Nanobody edits against the ClpS adapter protein, one mutant at a time

The target is the bacterial ATP-dependent Clp protease adapter protein ClpS, shown here as the sequence modelled: MSSCTSCEVKDQTNTAQLPEWGKRYKVILLNDDVTTMDFVVMILLDVFLKSFDDAVELMFQIHYEGMGIAGVYVKEIAEAKQEQVRQLAAAAGFPLRCTLMQE

The binder is a nanobody, and its starting sequence is: QVQLVESGGGLVQAGGSLRLSCAASGFTKSLYSEAWYRQAPGKEREWVAAILSPGSTTRYADSVKGRFTISRDNAKNTVYLQMNSLKPEDTAVYYCNVKFKTEDGTRQKYWGQGTQVTVSA

Structure prediction before any mutation:
Amino acid sequence: MSSCTSCEVKDQTNTAQLPEWGKRYKVILLNDDVTTMDFVVMILLDVFLKSFDDAVELMFQIHYEGMGIAGVYVKEIAEAKQEQVRQLAAAAGFPLRCTLMQE
Amino acid sequence: QVQLVESGGGLVQAGGSLRLSCAASGFTKSLYSEAWYRQAPGKEREWVAAILSPGSTTRYADSVKGRFTISRDNAKNTVYLQMNSLKPEDTAVYYCNVKFKTEDGTRQKYWGQGTQVTVSA
């Protein structure tokens, strides 16, 4: 365990016999009437590491279609992304919702 | 007919500063993004900095954080990129980009012609 410094490593993620560990979840951002467009772009840049152009396009999808998929990850990472969004939105005073849906 | 005119490029020694300007003319109502991109020889174009509306939030690529500042003068309809502590790797053609939405909801973007920045060692 010479380098376990920050996050749990799921070193069995390559085994095909662990479907729960390999299941992927969509991380979904929901539109609301309070959260500003620039905050949504900021989330997409900082949490989901989108390119600037992709972040802007996805922000508009969320705004006009009511929701958008910010990324698809294994469960533990999807939950971490959801929590990051919750913390950032709360700190900024926005009601931005982030939900998970199994792919 | 939106027109974007960049200016302020040139040759500067490493450690120096330049200020780029992007003057917009035509219709700019409903802008949601004003940005600078750059393209070095043999490289793909990369995003550098942006101002996002409505909150006028600024964002920067990691490679320029702390050295570059994007700003806007609304009276002149002009966006600036103040570039400090320039490095040879900042050498590129710098492009101004605006993104806006028309009244019918169509999303449009326009590019300037670019201005050359060359940073010598």
């Amino acid at each position: 365990m010479s380098s376990c410094t920050s996050c749990e490593v799921k070193d069995q993620t390559n085994t095909a016999q662990l479907p729960e560990w390999g299941k992927r979840y969509k991380v979904i951002l929901l539109n609301d009437d309070v959260t500003t467009m620039d905050f949504v772009v900021m989330i997409l840049l900082d949490v989901f590491l989108k390119s600037f152009d992709d972040a802007v396009e996805l922000m508009f999808q969320i705004h006009y279609e009511g929701m958008g998929i910010a990324g698809v990850y294994v469960k533990e990472i999807a939950e971490a992304k959801q929590e990051q969004v919750r913390q950032l939105a709360a700190a900024a005073g926005f009601p931005l919702r982030c939900t998970l849906m199994q792919e | 007919q939106v027109q974007l005119v960049e200016s302020g490029g040139g040759l500067v020694q490493a450690g120096g500063s330049l200020r780029l300007s992007c003057a917009a003319s035509g219709f700019t109502k409903s802008l949601y993004s004003e940005a600078w991109y750059r393209q070095a020889p043999g490289k793909e174009r990369e995003w550098v900095a942006a101002i996002l509306s409505p909150g006028s939030t600024t964002r920067y690529a990691d490679s320029v954080k702390g050295r570059f500042t994007i700003s806007r003068d609304n009276a002149k309809n002009t966006v600036y990129l103040q570039m400090n502590s320039l490095k040879p790797e900042d050498t590129a053609v710098y492009y101004c980009n605006v993104k806006f939405k028309t009244e019918d909801g169509t999303r449009q973007k326009y590019w300037g012609q670019g201005t050359q920045v060359t940073v010598s060692a």

Every structure here is a computed model, and every statement about binding rests on computed interface scores, not on laboratory measurements. Residues are numbered sequentially along each chain.

The first mutant has glutamine in place of Ala35 and histidine in place of Arg59. In the starting design, which is the first incumbent, CDR1 residue Ala35 lightly touches the target's Phe52. Arg59, in CDR2, packs against the target's Met42 and Leu45 and forms a salt bridge with its Asp46. Predicted affinity falls sharply, so the incumbent stays. Neither new side chain is placed with confidence. Histidine is shorter than arginine and mostly uncharged at neutral pH, so a weaker hold on Asp46 probably contributes.

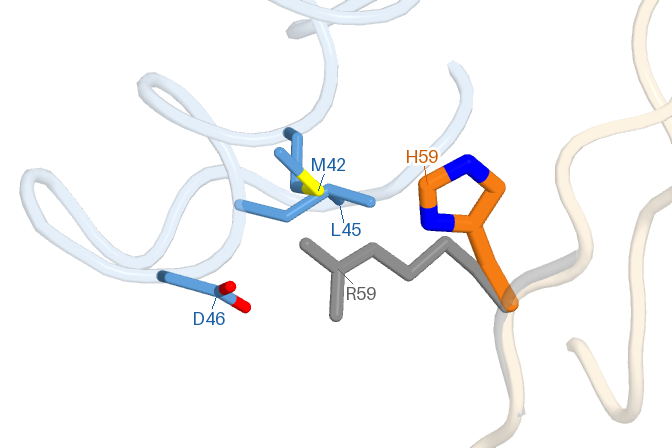
Close-up of histidine in place of Arg59, laid onto the earlier pose, near target residues Met42, Leu45 and Asp46, with the old side chain gray, the new one orange and the target blue. Here and below, any dashes link polar atoms that lie close in one sampled model; only those that persist from model to model count as bonds in the text.

Next comes proline in place of Ala35, together with phenylalanine in place of Leu52. Ala35 is the light neighbor of Phe52 on the target, while CDR2 residue Leu52 packs on the target's Asp38, Val41 and Phe52. Predicted affinity falls, and the incumbent is kept. The model can't settle either new residue. Both are bulkier than what they replace, so crowding near the target's Phe52 is a plausible cause.

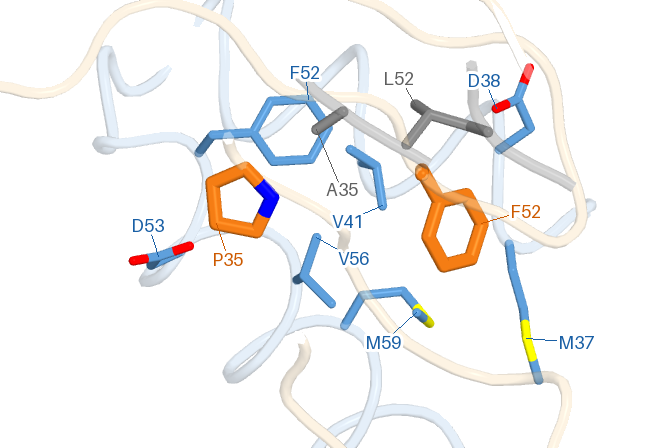
Close-up of phenylalanine in place of Leu52 and proline in place of Ala35, with target residues including Asp38, Val41 and Phe52.

The third mutant puts valine in place of Ala35 and glycine in place of Ser56. Ser56 sits in CDR2 and only grazes the target's Asp38; Ala35 again sits beside Phe52. The mutant's predicted affinity drops below the incumbent's, which carries on unchanged. Neither replacement has a dependable position. Valine is greasy like alanine but larger, so size may matter more than polarity at 35, though the glycine could share the blame.

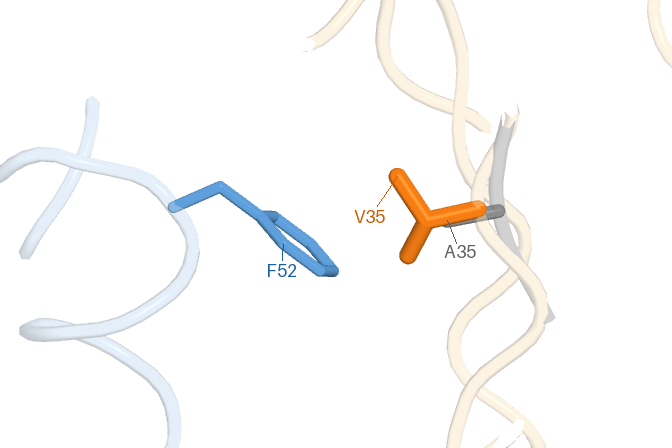
Close-up of valine in place of Ala35, laid onto the earlier pose, beside the target's Phe52.

Now two CDR3 edits: phenylalanine in place of Thr102 and alanine in place of Arg107. Thr102 has no lasting contact with the target. Arg107 forms a salt bridge with the target's Glu57 and packs on its Phe60. Predicted affinity is essentially unchanged, and the incumbent remains. Ala107 still packs on Phe60 but has lost the salt bridge, and Phe102 finds no steady partner. The binder's Lys101 newly packs on the target's Met37, which may offset some of the loss.

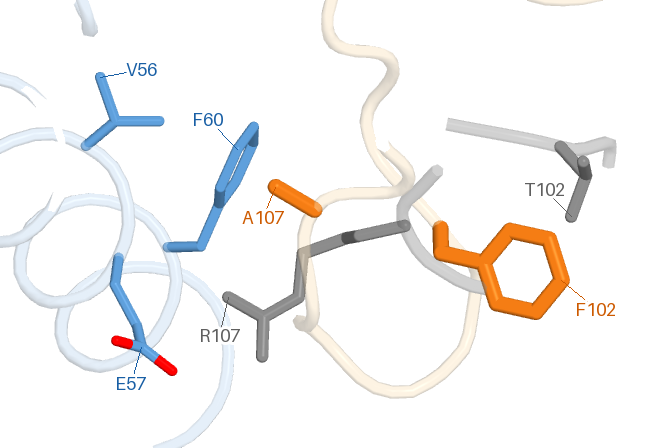
Close-up of alanine in place of Arg107 and phenylalanine in place of Thr102, near target residues Val56, Glu57 and Phe60.

Another mutant has phenylalanine in place of Tyr32 and asparagine in place of Lys99. Tyr32, in CDR1, packs on the target's Val56 and Phe60; Lys99, in CDR3, forms a salt bridge with its Asp53. Predicted affinity rises sharply, and both edits are carried forward in a new incumbent. Phe32 now packs on Met37, Asp38, Val41, Val56, Met59 and Phe60 of the target, and Asn99 packs on Val56. The binder's Arg107 adds a salt bridge to Asp53, while its Tyr37 lets go of that residue. Losing a polar hydroxyl probably suits position 32's mostly greasy surroundings, but the two edits aren't separated.

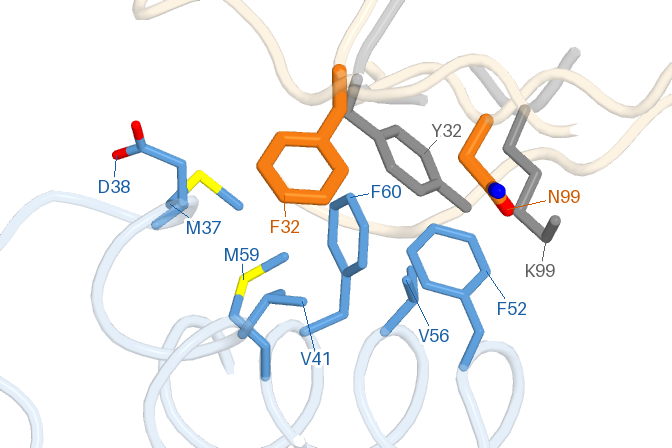
Close-up of phenylalanine in place of Tyr32 and asparagine in place of Lys99, with target residues including Met37, Val41, Val56, Met59 and Phe60.

On this new background, histidine in place of Ala35 is paired with tyrosine in place of Gly105. Ala35 now packs properly on the target's Phe52, and Gly105, in CDR3, brushes Phe60, His63 and Tyr64. Predicted affinity falls a long way, and the incumbent holds. Neither side chain gets a reliable position. Both edits add a ring where there was little or no side chain, so lack of room is a reasonable guess.

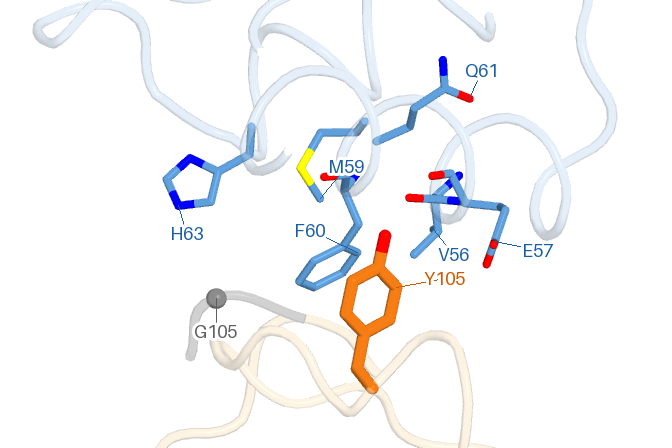
Close-up of tyrosine in place of Gly105, laid onto the earlier pose, near target residues including Phe60 and His63.

Two neighbors in CDR3 change next: glutamate in place of Asn99 and isoleucine in place of Phe100. Asn99 packs on the target's Val56, and Phe100 lightly touches its Phe60. The result is a large fall in predicted affinity, so neither edit is kept. The new contacts can't be read with confidence. Glutamate brings a negative charge to a position where lysine earlier paired with Asp53, so repulsion from that acid is likely part of the problem.

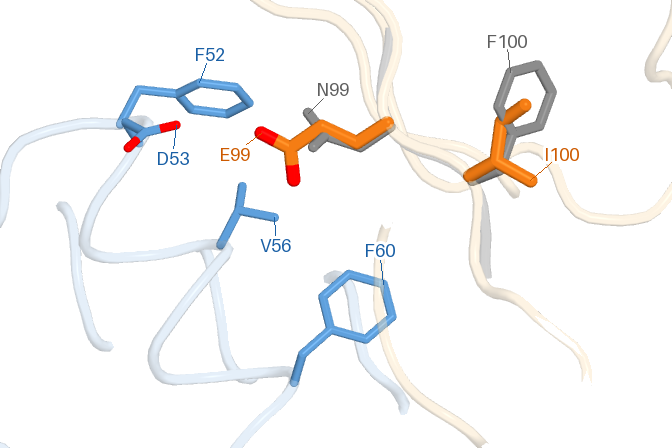
Close-up of glutamate in place of Asn99 and isoleucine in place of Phe100, laid onto the earlier pose, near target residues Phe52, Asp53, Val56 and Phe60.

The following mutant has valine in place of Lys101 and methionine in place of Arg107. Lys101 packs on the target's Met37 and Phe60. Arg107 bridges both Asp53 and Glu57 and packs on Val56, Glu57 and Phe60. Predicted affinity plunges, leaving the incumbent in place. Val101 keeps only Phe60; Met107 keeps Val56 and Phe60 but, being uncharged, neither salt bridge. Two positive charges vanish beside an acidic patch, which probably explains much of the loss.

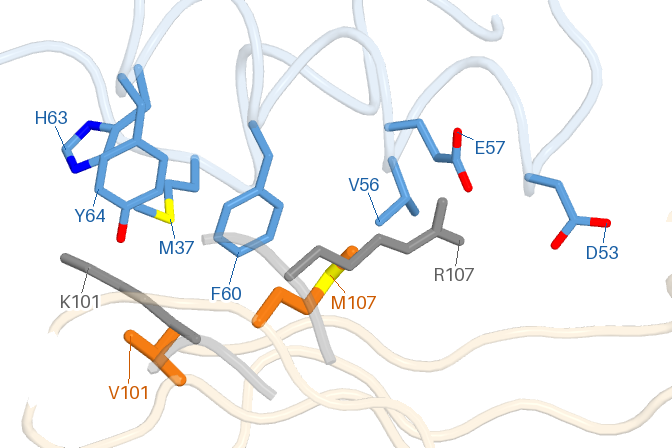
Close-up of methionine in place of Arg107 and valine in place of Lys101, with target residues including Met37, Asp53, Glu57 and Phe60.

Methionine in place of Phe32 comes with isoleucine in place of Ala35. Phe32 is the broad CDR1 contact reaching from the target's Met37 to its Phe60, and Ala35 packs on Phe52. Predicted affinity is far lower, and the incumbent survives. Neither new residue is confidently placed. Methionine is greasy but has no aromatic ring, while isoleucine is larger than alanine; either change could be at fault.

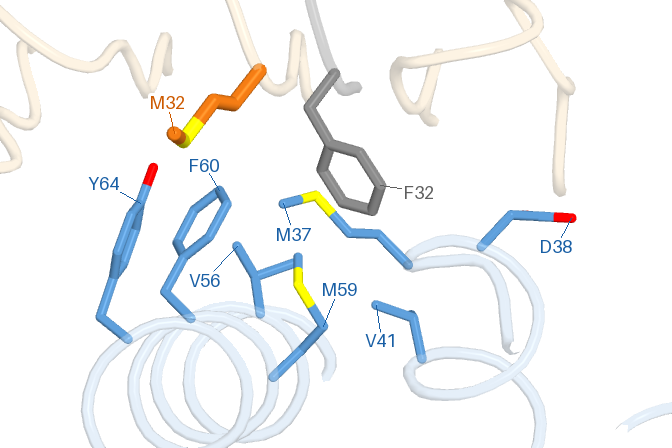
Close-up of methionine in place of Phe32, with target residues including Met37, Val41, Val56, Met59 and Phe60.

A close relative keeps isoleucine in place of Ala35 but has isoleucine in place of Phe32 as well. The residues replaced are the same two, with the same contacts on Phe52 and the greasy patch around Val56. Again predicted affinity falls heavily and the incumbent stands. The poses are again unreliable. Because Ile35 is common to both mutants, the pair can't show whether losing the ring at 32 is enough to do the damage.

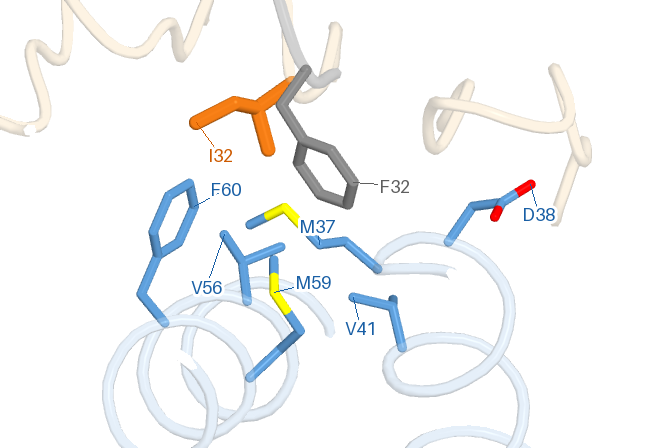
Close-up of isoleucine in place of Phe32, laid onto the earlier pose, with target residues including Met37, Val41, Val56, Met59 and Phe60.

Phenylalanine in place of Thr102 returns, this time with serine in place of Thr106. Thr102 still has no steady contact; Thr106, also in CDR3, packs on the target's Tyr64. Predicted affinity falls, so the incumbent is retained. Phe102 gains a hydrogen bond from its backbone to Tyr64, but Ser106 loses its contact there and Arg107 loses its salt bridge with Asp53. That lost charge pairing may outweigh the gain.

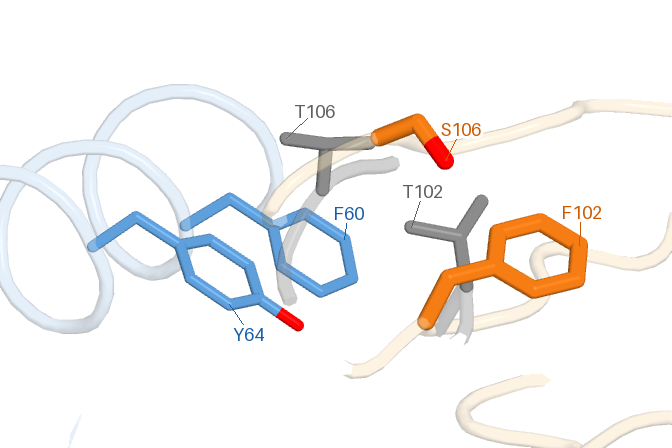
Close-up of serine in place of Thr106 and phenylalanine in place of Thr102, near the target's Phe60 and Tyr64.

The next mutant restores tyrosine in place of Phe32 and adds tyrosine in place of Ala50. Phe32 covers the greasy patch, and Ala50, in CDR2, packs on the target's Phe52. Predicted affinity falls sharply, and Phe32 and Ala50 both stay. Neither tyrosine has a trustworthy pose. The hydroxyl at 32 and the extra bulk at 50 are both plausible culprits.

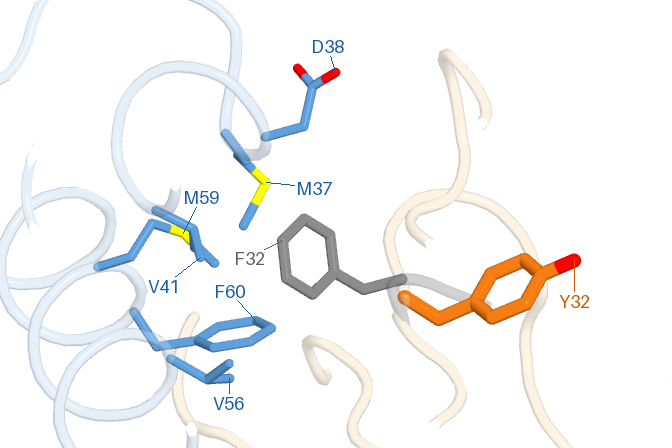
Close-up of tyrosine in place of Phe32, laid onto the earlier pose, with target residues including Met37, Val41, Val56, Met59 and Phe60.

Proline in place of Gly55 now joins tryptophan in place of Phe100. Gly55, in CDR2, lightly touches the target's Asp38, and Phe100 does the same to Phe60. Predicted affinity drops steeply, with no change of incumbent. Pro55 actually gains packing on Thr36 and Asp38, and Trp100 touches Phe60 as lightly as before. Elsewhere, though, Arg59 loses Met42 and Lys101 loses Met37. Stiff proline may have shifted the loop, but these contacts don't fully explain so large a fall.

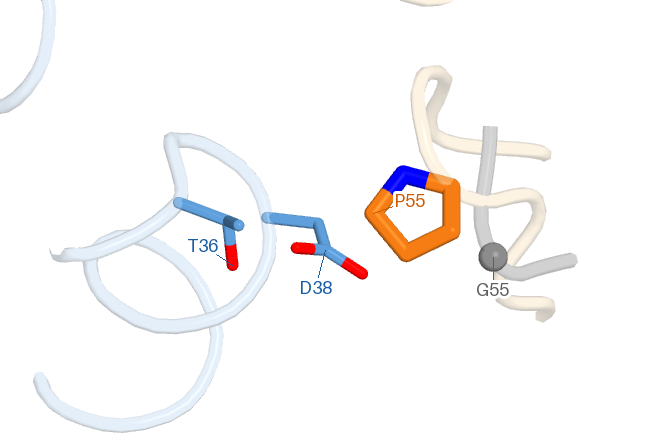
Close-up of proline in place of Gly55, near the target's Thr36 and Asp38.

Leucine in place of Ala50 is tried with tyrosine in place of Arg107. Ala50 packs on Phe52, while Arg107 pairs with Asp53 and Glu57. Predicted affinity again falls far, and the incumbent is untouched. Neither replacement is placed reliably. Tyrosine can't supply arginine's positive charge, and leucine is bulkier than alanine, so both may hurt.

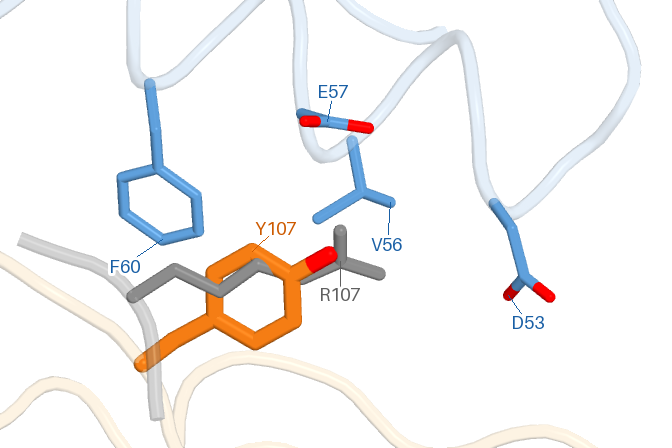
Close-up of tyrosine in place of Arg107, near target residues Asp53, Val56, Glu57 and Phe60.

Here tyrosine in place of Glu34 accompanies isoleucine in place of Thr57. Glu34, in CDR1, has no steady contact with the target; Thr57, in CDR2, just touches Asp38. Predicted affinity rises, and both edits join the incumbent. Ile57 packs on Asp38 and Met42, and the binder's Pro54 gains packing on Thr36. A greasier side chain beside Met42 probably helps, whereas Tyr34 makes no steady contact that would explain a benefit.

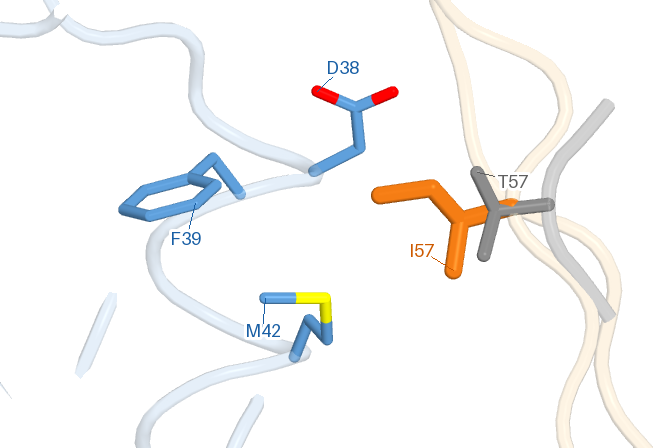
Close-up of isoleucine in place of Thr57, near target residues Asp38, Phe39 and Met42.

Aspartate in place of Glu103 is combined with serine in place of Thr106. Glu103, in CDR3, doesn't steadily touch the target, and Thr106 packs on Tyr64. Predicted affinity stays about level, and the incumbent is kept. Asp103 remains without a steady contact, while Ser106 swaps its packing on Tyr64 for a faint touch on Phe60. The first edit keeps the charge and the second removes only a methyl group, so a small effect is unsurprising.

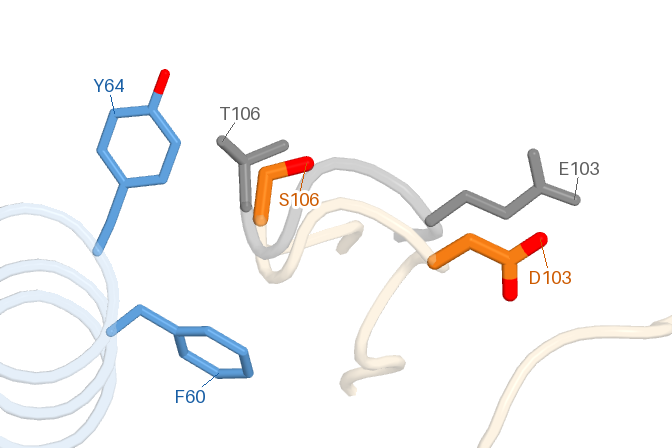
Close-up of serine in place of Thr106 and aspartate in place of Glu103, near the target's Phe60 and Tyr64.

The last mutant has aspartate in place of Lys101 and serine in place of Arg107. Lys101 packs on Met37 and Phe60. Arg107 bridges Asp53 and Glu57, and its side chain also hydrogen-bonds to Asp53's backbone. Predicted affinity falls, so neither edit is adopted. Asp101 gains a hydrogen bond to Tyr64, but Ser107 keeps only Phe60. Replacing two positive charges with one negative and one neutral side chain is a poor match for nearby acids.

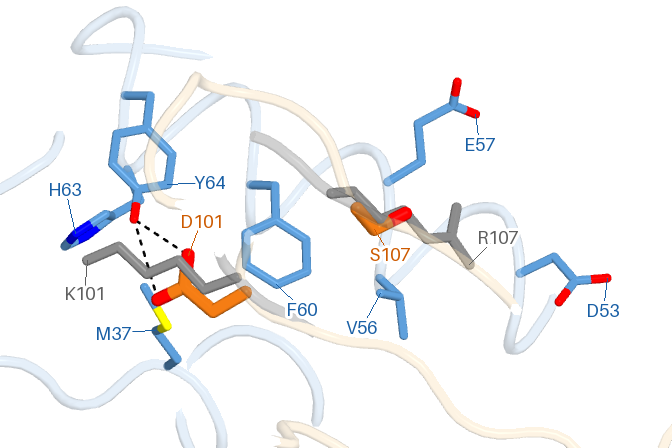
Close-up of serine in place of Arg107 and aspartate in place of Lys101, with target residues including Met37, Asp53, Glu57, Phe60 and Tyr64.

The best design overall is therefore the incumbent carrying Phe32, Asn99, Tyr34 and Ile57, with predicted affinity far above the start. Its sequence is: QVQLVESGGGLVQAGGSLRLSCAASGFTKSLFSYAWYRQAPGKEREWVAAILSPGSITRYADSVKGRFTISRDNAKNTVYLQMNSLKPEDTAVYYCNVNFKTEDGTRQKYWGQGTQVTVSA

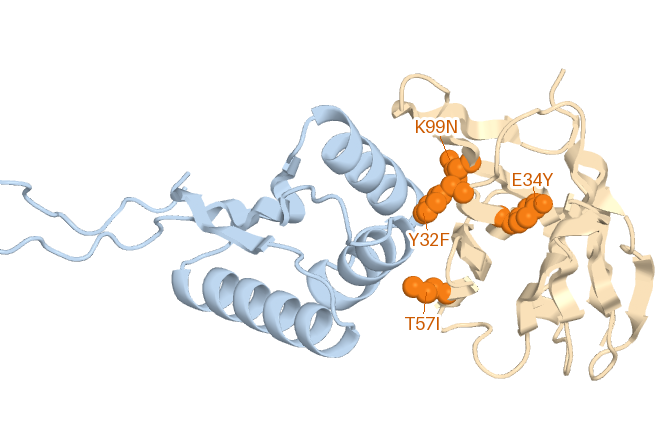
The whole final complex, with the target pale blue, the binder pale orange and the side chains that differ from the start shown as orange spheres.

The predictions favor a binder that fills ClpS's greasy helical surface and answers the acids around it. At position 32, they favor phenylalanine over tyrosine, methionine and isoleucine, though every comparison involved a second edit. Positions 35 and 50, facing Phe52, seem to want small alanine: every larger replacement tried there came with a loss, always in company. Leu52 fills the space beside Val41 and Phe52, and Ile57 adds greasy contact near Met42.

Arginine suits position 59, where it can pair with Asp46, and position 107, where it can reach Asp53 and Glu57. Position 107 depends on context: alanine cost little in the starting design, but after the edits at 32 and 99, uncharged replacements there came with losses. Lys101 is best left alone, and asparagine looks safer than glutamate at 99. What to avoid is extra bulk against Phe52, new negative charge near Asp53 and Glu57, and proline at 55, with the caution that paired edits leave most of these lessons likely rather than proven, even within the model.